Reading a nanobody–toxin interface, swap by swap

The starting design is a 126-residue nanobody modelled against a toxin from Caedibacter taeniospiralis, possibly a single domain of it.

Target sequence: MKFKYSEEKNSWLLEQRGIGFAEMITEIEKGNIIDIVMHTNQTRYPHQRVMRILCLGTVYCVPYVKETEDVFFLKTLYPSRKATKEYLRQLKEE

Starting nanobody: QVQLVESGGGSVQAGGSLRLSCAASGNLDEDTNVGWFRQAPGKEREGVAALNRILNLPYYADSVKGRFTVSLDNAKNTVYLQMNSLKPEDTALYYCAAFVRSYPIGSMNPKYVDYWGQGTQVTVSA

Here is the predicted structure of the unmutated complex.
Amino acid sequence: MKFKYSEEKNSWLLEQRGIGFAEMITEIEKGNIIDIVMHTNQTRYPHQRVMRILCLGTVYCVPYVKETEDVFFLKTLYPSRKATKEYLRQLKEE
Amino acid sequence: QVQLVESGGGSVQAGGSLRLSCAASGNLDEDTNVGWFRQAPGKEREGVAALNRILNLPYYADSVKGRFTVSLDNAKNTVYLQMNSLKPEDTALYYCAAFVRSYPIGSMNPKYVDYWGQGTQVTVSA
């Protein structure tokens, strides 16, 4: 299993959002994938899927494309307030 | 609705191997996480292995890591657990599980399992 990404995009994410793909890959390896969903904009991003990853109490969306059976290219990452609230609500119902 | 049916349990001596199968009735969506749990007498049900089906990325409890392998056959809609180097402490009722709720798969918390199988007994004698 190999994760790839744009170094330019990673630098932008670290600078603008304080978090990059290395942190996401770490959480994936720990098993903090909450689910994988289809990208909401299938017209612009046909067949693109989004990993939703729990990191430090926030759910991040990580759109990706599958290059091979073993290679996944991570496109970007962004926090999801909606997904975070849904996850936290689920914990409270316990 | 999904029904899960386990098979392959039995009795073996320590050091032996067993392969459990879990057939799902209906289709599991690609994004459904699947796993195996076990419950020994007098203990709580615990996670053994889980698989993110889309990445084909397995997660294991520390106690079974290196000995057990979870795998998937999408054509047969079947999840397997290959159990090698079995120990008496592996004796338990083993359950197949499916998760449809958003939940960190590596935590393997039984409260978030949405579908359980009936269980198949594994007994490992010294």

Numbering is sequential along each chain, with no antibody scheme. The binder's CDR3 lies along target residues 31–35, held largely by backbone hydrogen bonds, and reaches the target's Tyr87, Gln90 and Glu94. In CDR2, Ile54 and Leu55 cover the target's Ile36, while Glu30 in CDR1 forms a salt bridge with target Arg49.

Every structure and effect here is computed, and none is confirmed by experiment. Each round alters the reference, the best design so far, and its swaps are kept only if they improve on it.

1. Binder Leu55 rests on the target's Ile36 and Phe72. Does L55Y reduce binding? Prediction: yes, sharply. The variant has no reliable pose. A larger, hydroxyl-tipped ring probably fits this hydrophobic patch less well than leucine.

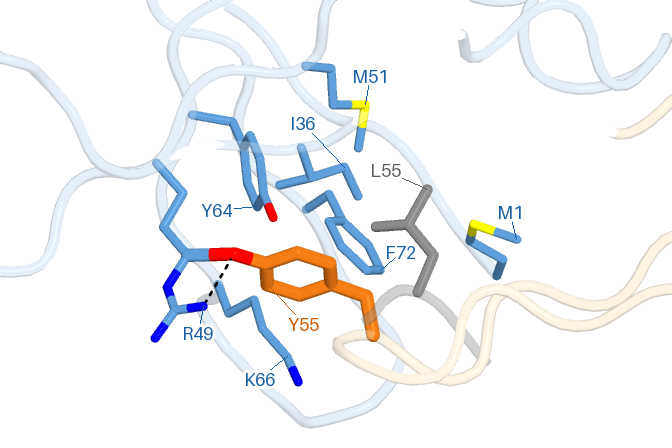
L55Y near target Ile36 and Phe72, with the old side chain gray, the new one orange and target residues blue. Throughout, dashed lines are the polar contacts of just the one model drawn; some don't hold up in repeat predictions, and the text doesn't count them.

2. Binder Pro104 lies against target Ile34 and Tyr87. After P104Y, does the nanobody bind more or less avidly? Prediction: far less avidly, with no trustworthy placement. Proline is compact and restrains the backbone, and tyrosine may fail on both counts.

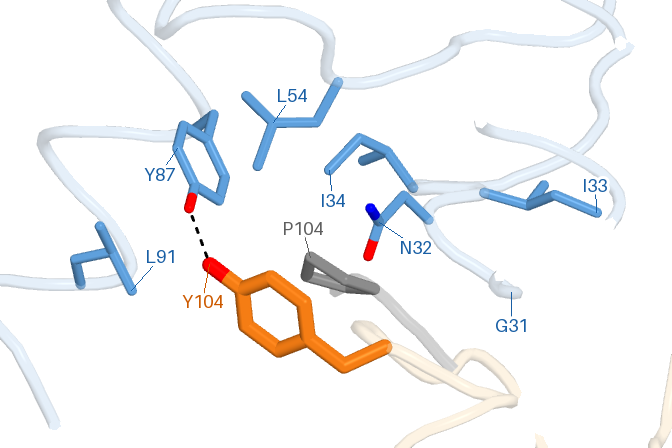
P104Y beside target Ile34, Tyr87 and Leu91.

3. Does P104L, at that same contact with target Ile34 and Tyr87, make the association less stable? Prediction: yes. Leucine keeps both neighbours, adds target Asn32 and Leu54, and forms a backbone hydrogen bond with target Ile33, while binder Ile105 loses its own. Extra hydrophobic contact apparently cannot replace proline's shape.

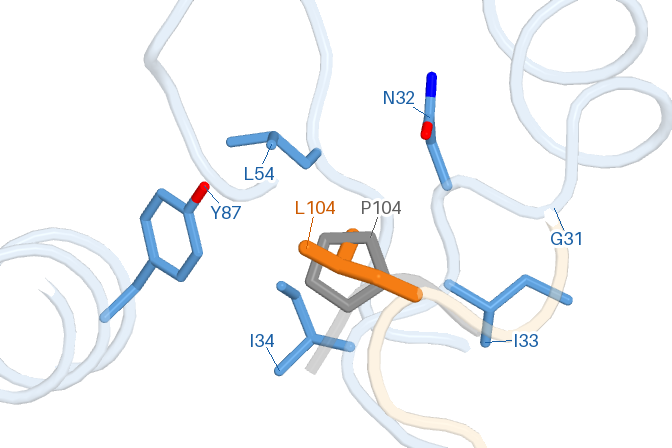
P104L among target Asn32, Ile34, Leu54 and Tyr87.

4. Binder Gly106 shares a backbone hydrogen bond with target Gly31. If the binder carried G106T, would binding get stronger? Prediction: no, it would weaken greatly. No dependable pose emerges. Such a close approach between backbones may leave no room for a branched side chain.

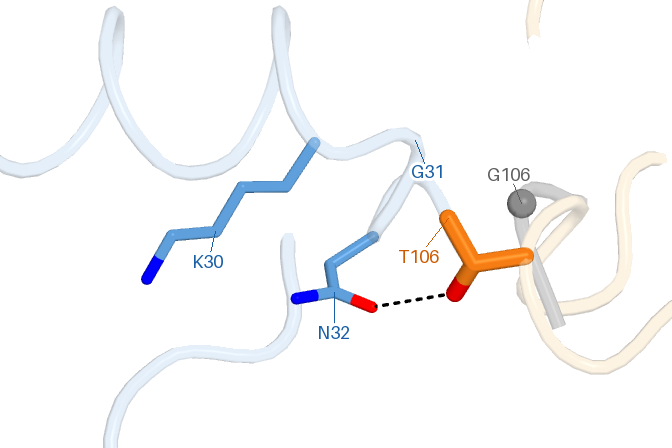
G106T beside target Lys30, Gly31 and Asn32.

5. Binder Asn56 only grazes target Met1, as Arg101 does target Ile34. Does N56W+R101Y reduce binding? Prediction: yes, severely, and the binder's placement becomes uncertain. Two aromatic rings arrive and a positive charge leaves, so neither swap can be singled out.

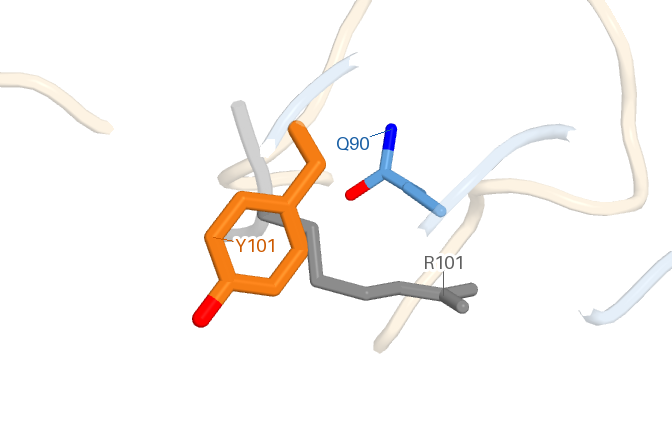
R101Y near target Gln90, with the variant laid onto the reference pose.

6. Binder Tyr59 hydrogen-bonds to the backbone of target Ile28 and leans on target Lys30 and Gly31. After Y59F, is binding more or less avid? Prediction: less avid. The ring keeps its packing, but the bond to Ile28 goes, as does binder Ile105's bond to target Ile33. The hydroxyl seems to be a useful anchor.

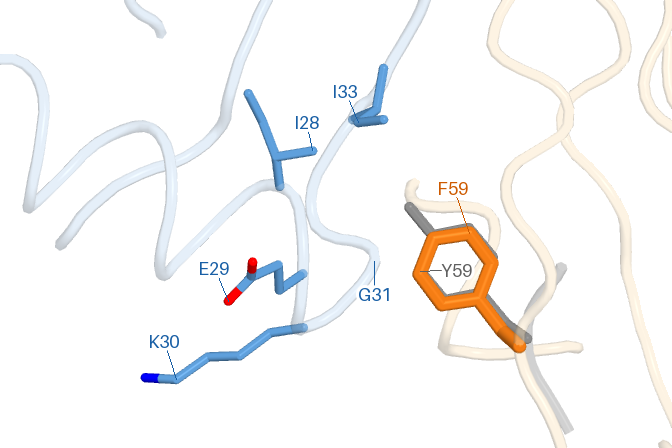
Y59F beside target Ile28, Lys30 and Gly31.

7. Binder Ser102 touches and hydrogen-bonds to target Asp35, and has a backbone hydrogen bond with target Gln90. Does S102D make the association less stable? Prediction: yes, much less. No credible pose remains, plausibly because a small hydrogen-bond donor gives way to a carboxylate that Asp35 repels.

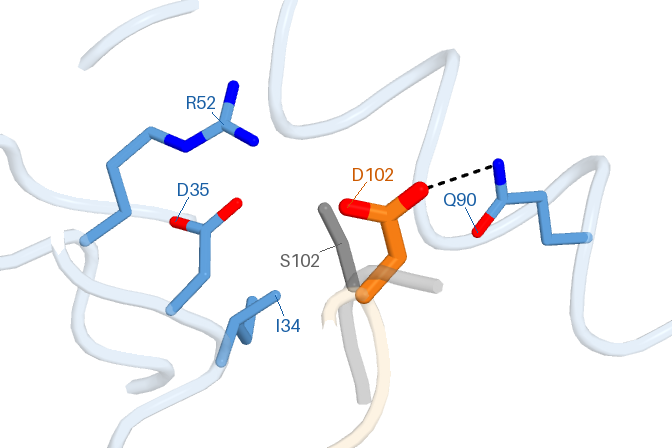
S102D near target Asp35, Arg52 and Gln90.

8. If the binder carried S102N at this contact with target Asp35 and Gln90, would binding get stronger? Prediction: no, it would weaken, though less than with aspartate. The pose is again uncertain. Asparagine is neutral and can donate hydrogen bonds, so size or geometry probably matters alongside charge.

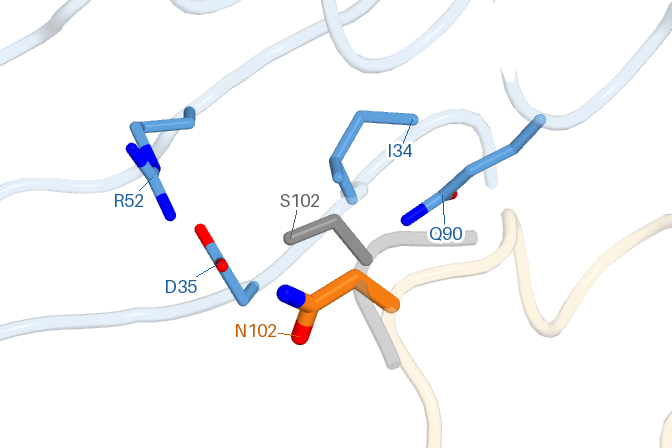
S102N near target Ile34, Asp35 and Gln90.

9. Binder Ile105 sits against target Gly31 and makes backbone hydrogen bonds with it and target Ile33. Does I105S reduce binding? Prediction: yes, heavily, leaving no settled pose. Serine could make the same backbone bonds, which suggests that isoleucine's hydrophobic bulk helps seat the loop.

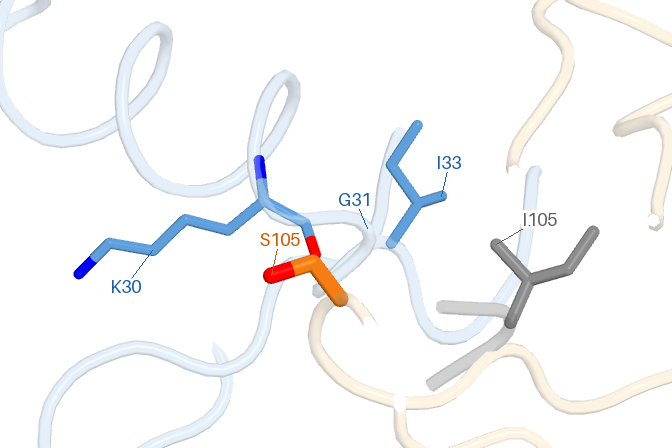
I105S near target Gly31 and Ile33, superimposed on the reference pose.

10. After P104E, where proline meets target Ile34 and Tyr87, is binding more or less avid? Prediction: much less avid, with no reliable placement. Beyond losing the ring, the swap likely pushes a charge against nonpolar surface.

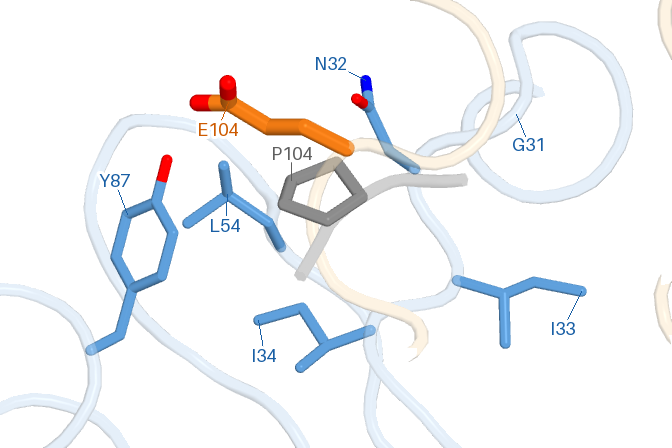
P104E near target Ile34 and Tyr87, overlaid on the reference pose.

11. Binder Asn52 just brushes target Ile33 and Ile36. Does N52R make the association less stable? Prediction: yes. Arginine lies against Ile33 and hydrogen-bonds to its backbone, while binder Ile105 loses its bond there. Binder Asp31 gains a hydrogen bond to the Ile36 backbone, and binder Arg101 a salt bridge to target Glu94. These gains do not explain the decline; a charge beside two isoleucines may be costly.

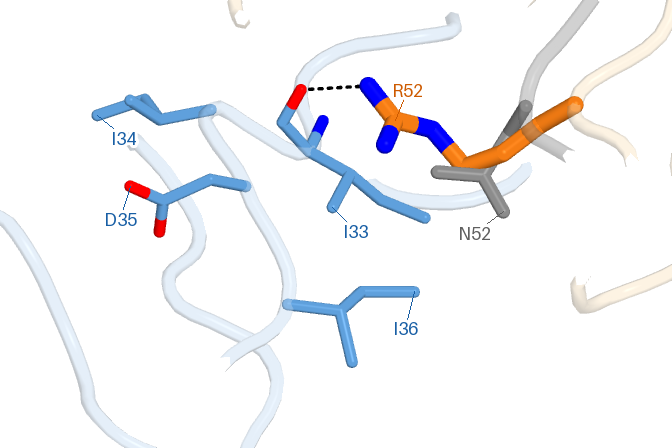
N52R along target Ile33, Asp35 and Ile36.

12. If the binder carried G106Y, replacing the glycine bonded to target Gly31, would binding get stronger? Prediction: no, it would be far weaker. As with threonine, the pose is unresolved, suggesting that this position needs glycine's smallness or backbone freedom.

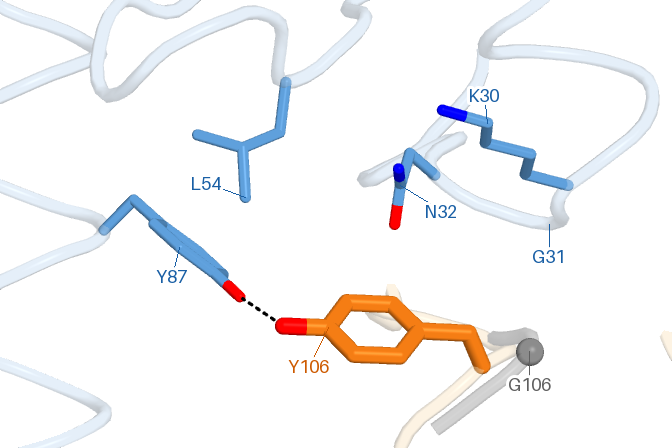
G106Y near target Gly31, Asn32 and Tyr87.

13. Does P104Q, at the proline facing target Ile34 and Tyr87, reduce binding? Prediction: yes, drastically, with no convincing pose. Neutral glutamine suffers as glutamate does, so charge alone is unlikely to be the trouble.

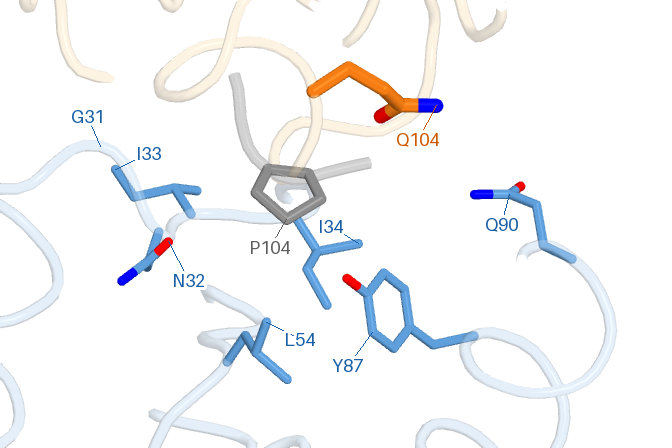
P104Q near target Ile34, Tyr87 and Gln90, laid onto the reference pose.

14. Binder Arg101 skims target Ile34, and Pro104 rests on Ile34 and target Tyr87. After R101K+P104T, is binding more or less avid? Prediction: far less avid, and the placement is doubtful. Losing proline fits earlier rounds, but lysine's share cannot be separated.

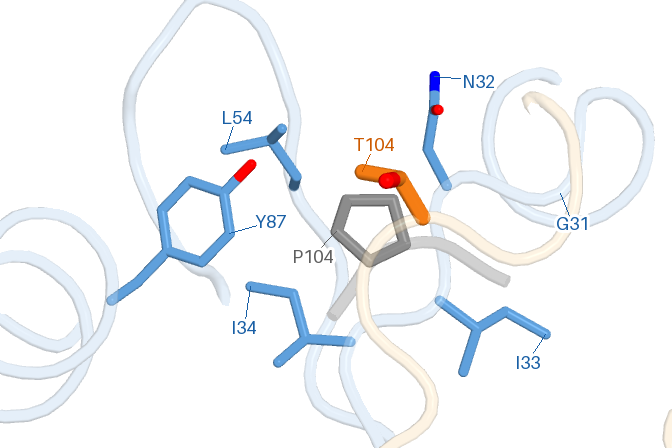
P104T beside target Asn32, Ile34 and Tyr87.

15. Binder Leu55 covers target Ile36 and Phe72. Does L55R make the association less stable? Prediction: yes, by a wide margin, and no firm pose results. Together with tyrosine, this suggests that the patch disfavours larger side chains with polar ends.

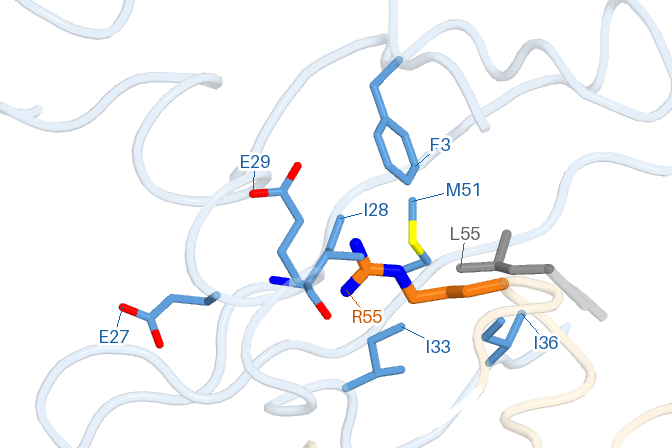
L55R near target Ile33, Ile36 and Met51, superimposed on the reference pose.

16. Binder Asn33 has no consistent contact with the target. If the binder carried N33D, would binding get stronger? Prediction: no, it would weaken. Aspartate makes no steady contact either. Binder Tyr59 and Ser102 pick up target Glu29 and Ile34 respectively, while binder Ile105 and Tyr112 lose hydrogen bonds to target Ile33 and Glu94. The effect looks indirect.

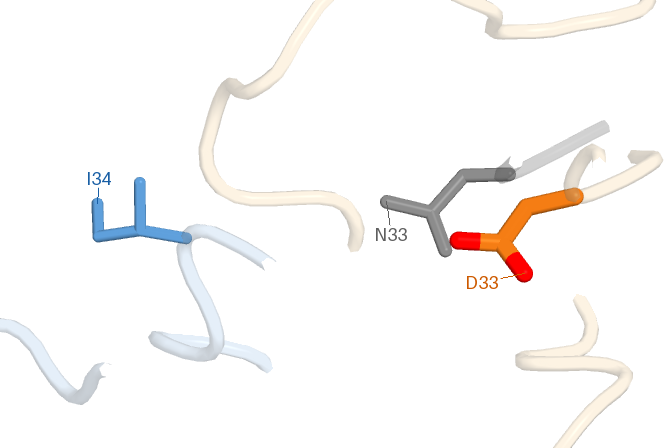
N33D with target Ile34.

17. Binder Asn52 lies at the fringe of target Ile33 and Ile36. Does N52F reduce binding? Prediction: no, it increases it, and this design becomes the reference. Phenylalanine packs against both isoleucines and target Asp35, and binder Pro104 reaches target Asn32. Binder Glu30 loses its salt bridge to target Arg49, Tyr59 its contact with target Lys30, and Tyr103 its backbone bond with target Ile34. Covering nonpolar surface seems to outweigh these losses.

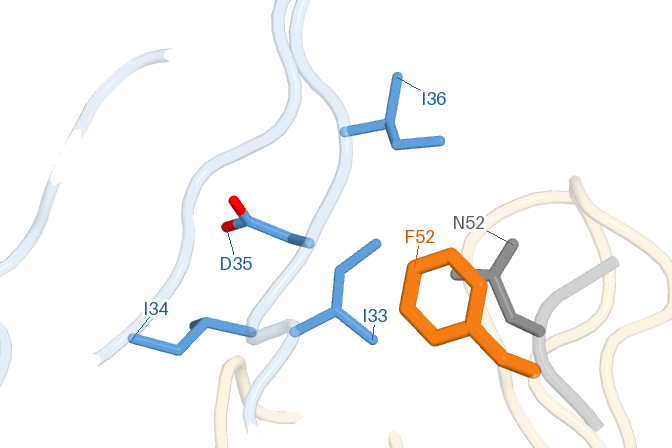
N52F along target Ile33, Asp35 and Ile36.

18. Binder Phe52 now meets target Ile33, Asp35 and Ile36, while binder Tyr103 lies against target Tyr87, Gln90 and Leu91 and hydrogen-bonds to the Gln90 backbone. After F52L+Y103R, is binding more or less avid? Prediction: more avid, so both swaps enter the reference. Leucine touches only Ile33. Arginine keeps Leu91, hydrogen-bonds to Gln90, restores the backbone bond with target Ile34 and forms a salt bridge with target Glu94. Binder Ile54 also gains contact with target Arg49. The charge pairing may help, but neither swap is tested alone.

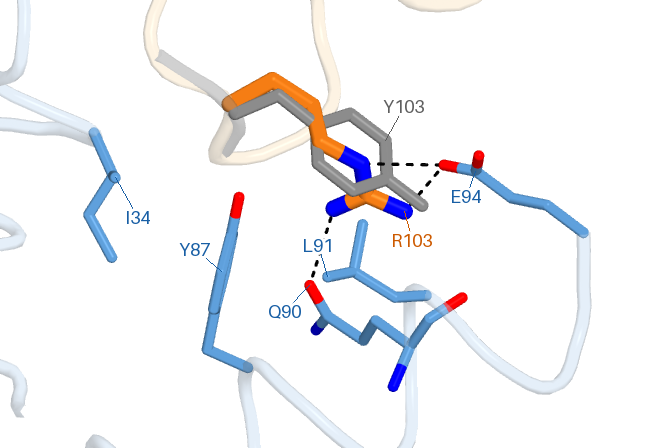
Y103R among target Ile34, Gln90, Leu91 and Glu94.

19. Binder Leu52 rests on target Ile33. Does L52I make the association less stable? Prediction: no, it becomes more stable, and the swap is kept. Isoleucine only grazes target Ile36, so contacts do not explain the gain. Its branching might steady the binder's own backbone.

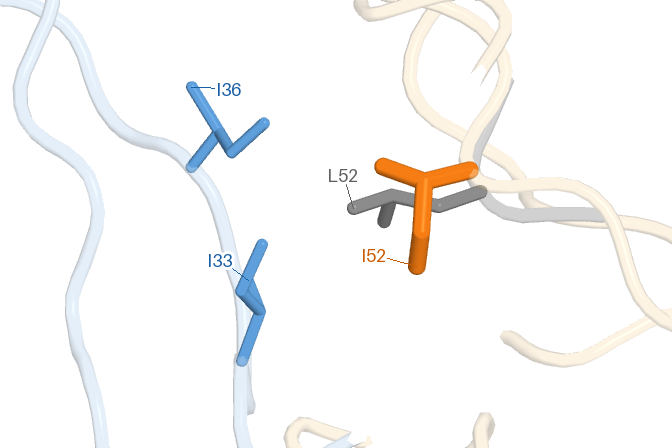
L52I near target Ile33 and Ile36.

The best design overall carries N52I+Y103R. It is predicted to bind far better than the start, with a confidently modelled interface.

Final nanobody: QVQLVESGGGSVQAGGSLRLSCAASGNLDEDTNVGWFRQAPGKEREGVAALIRILNLPYYADSVKGRFTVSLDNAKNTVYLQMNSLKPEDTALYYCAAFVRSRPIGSMNPKYVDYWGQGTQVTVSA

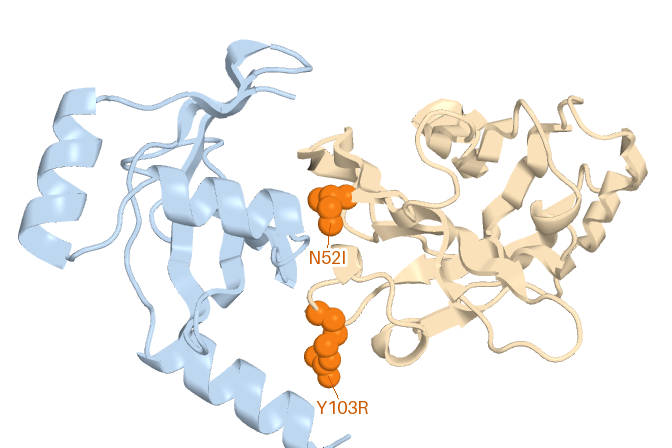
The final complex, target pale blue and binder pale orange, with side chains that differ from the start as orange spheres.

For this target, the predictions favour a CDR3 that keeps its backbone bonds to target Gly31 and Ile34. That goes with a small hydroxyl at binder position 102 for target Asp35, proline at 104, isoleucine at 105 and glycine at 106. Arginines at binder 101 and 103 pair with target Glu94 in the final model, and binder Asp31 pairs with target Arg49, though these bridges' separate worth is untested.

In CDR2, the predictions favour a nonpolar residue at 52, leucine at 55 against target Ile36, Met51, Tyr64 and Phe72, and tyrosine at 59 for its bond to the target's Ile28 backbone. They disfavour arginine at 52, large polar-tipped residues at 55, acids at 33 or 102, and replacing the binder's Pro104 or Gly106.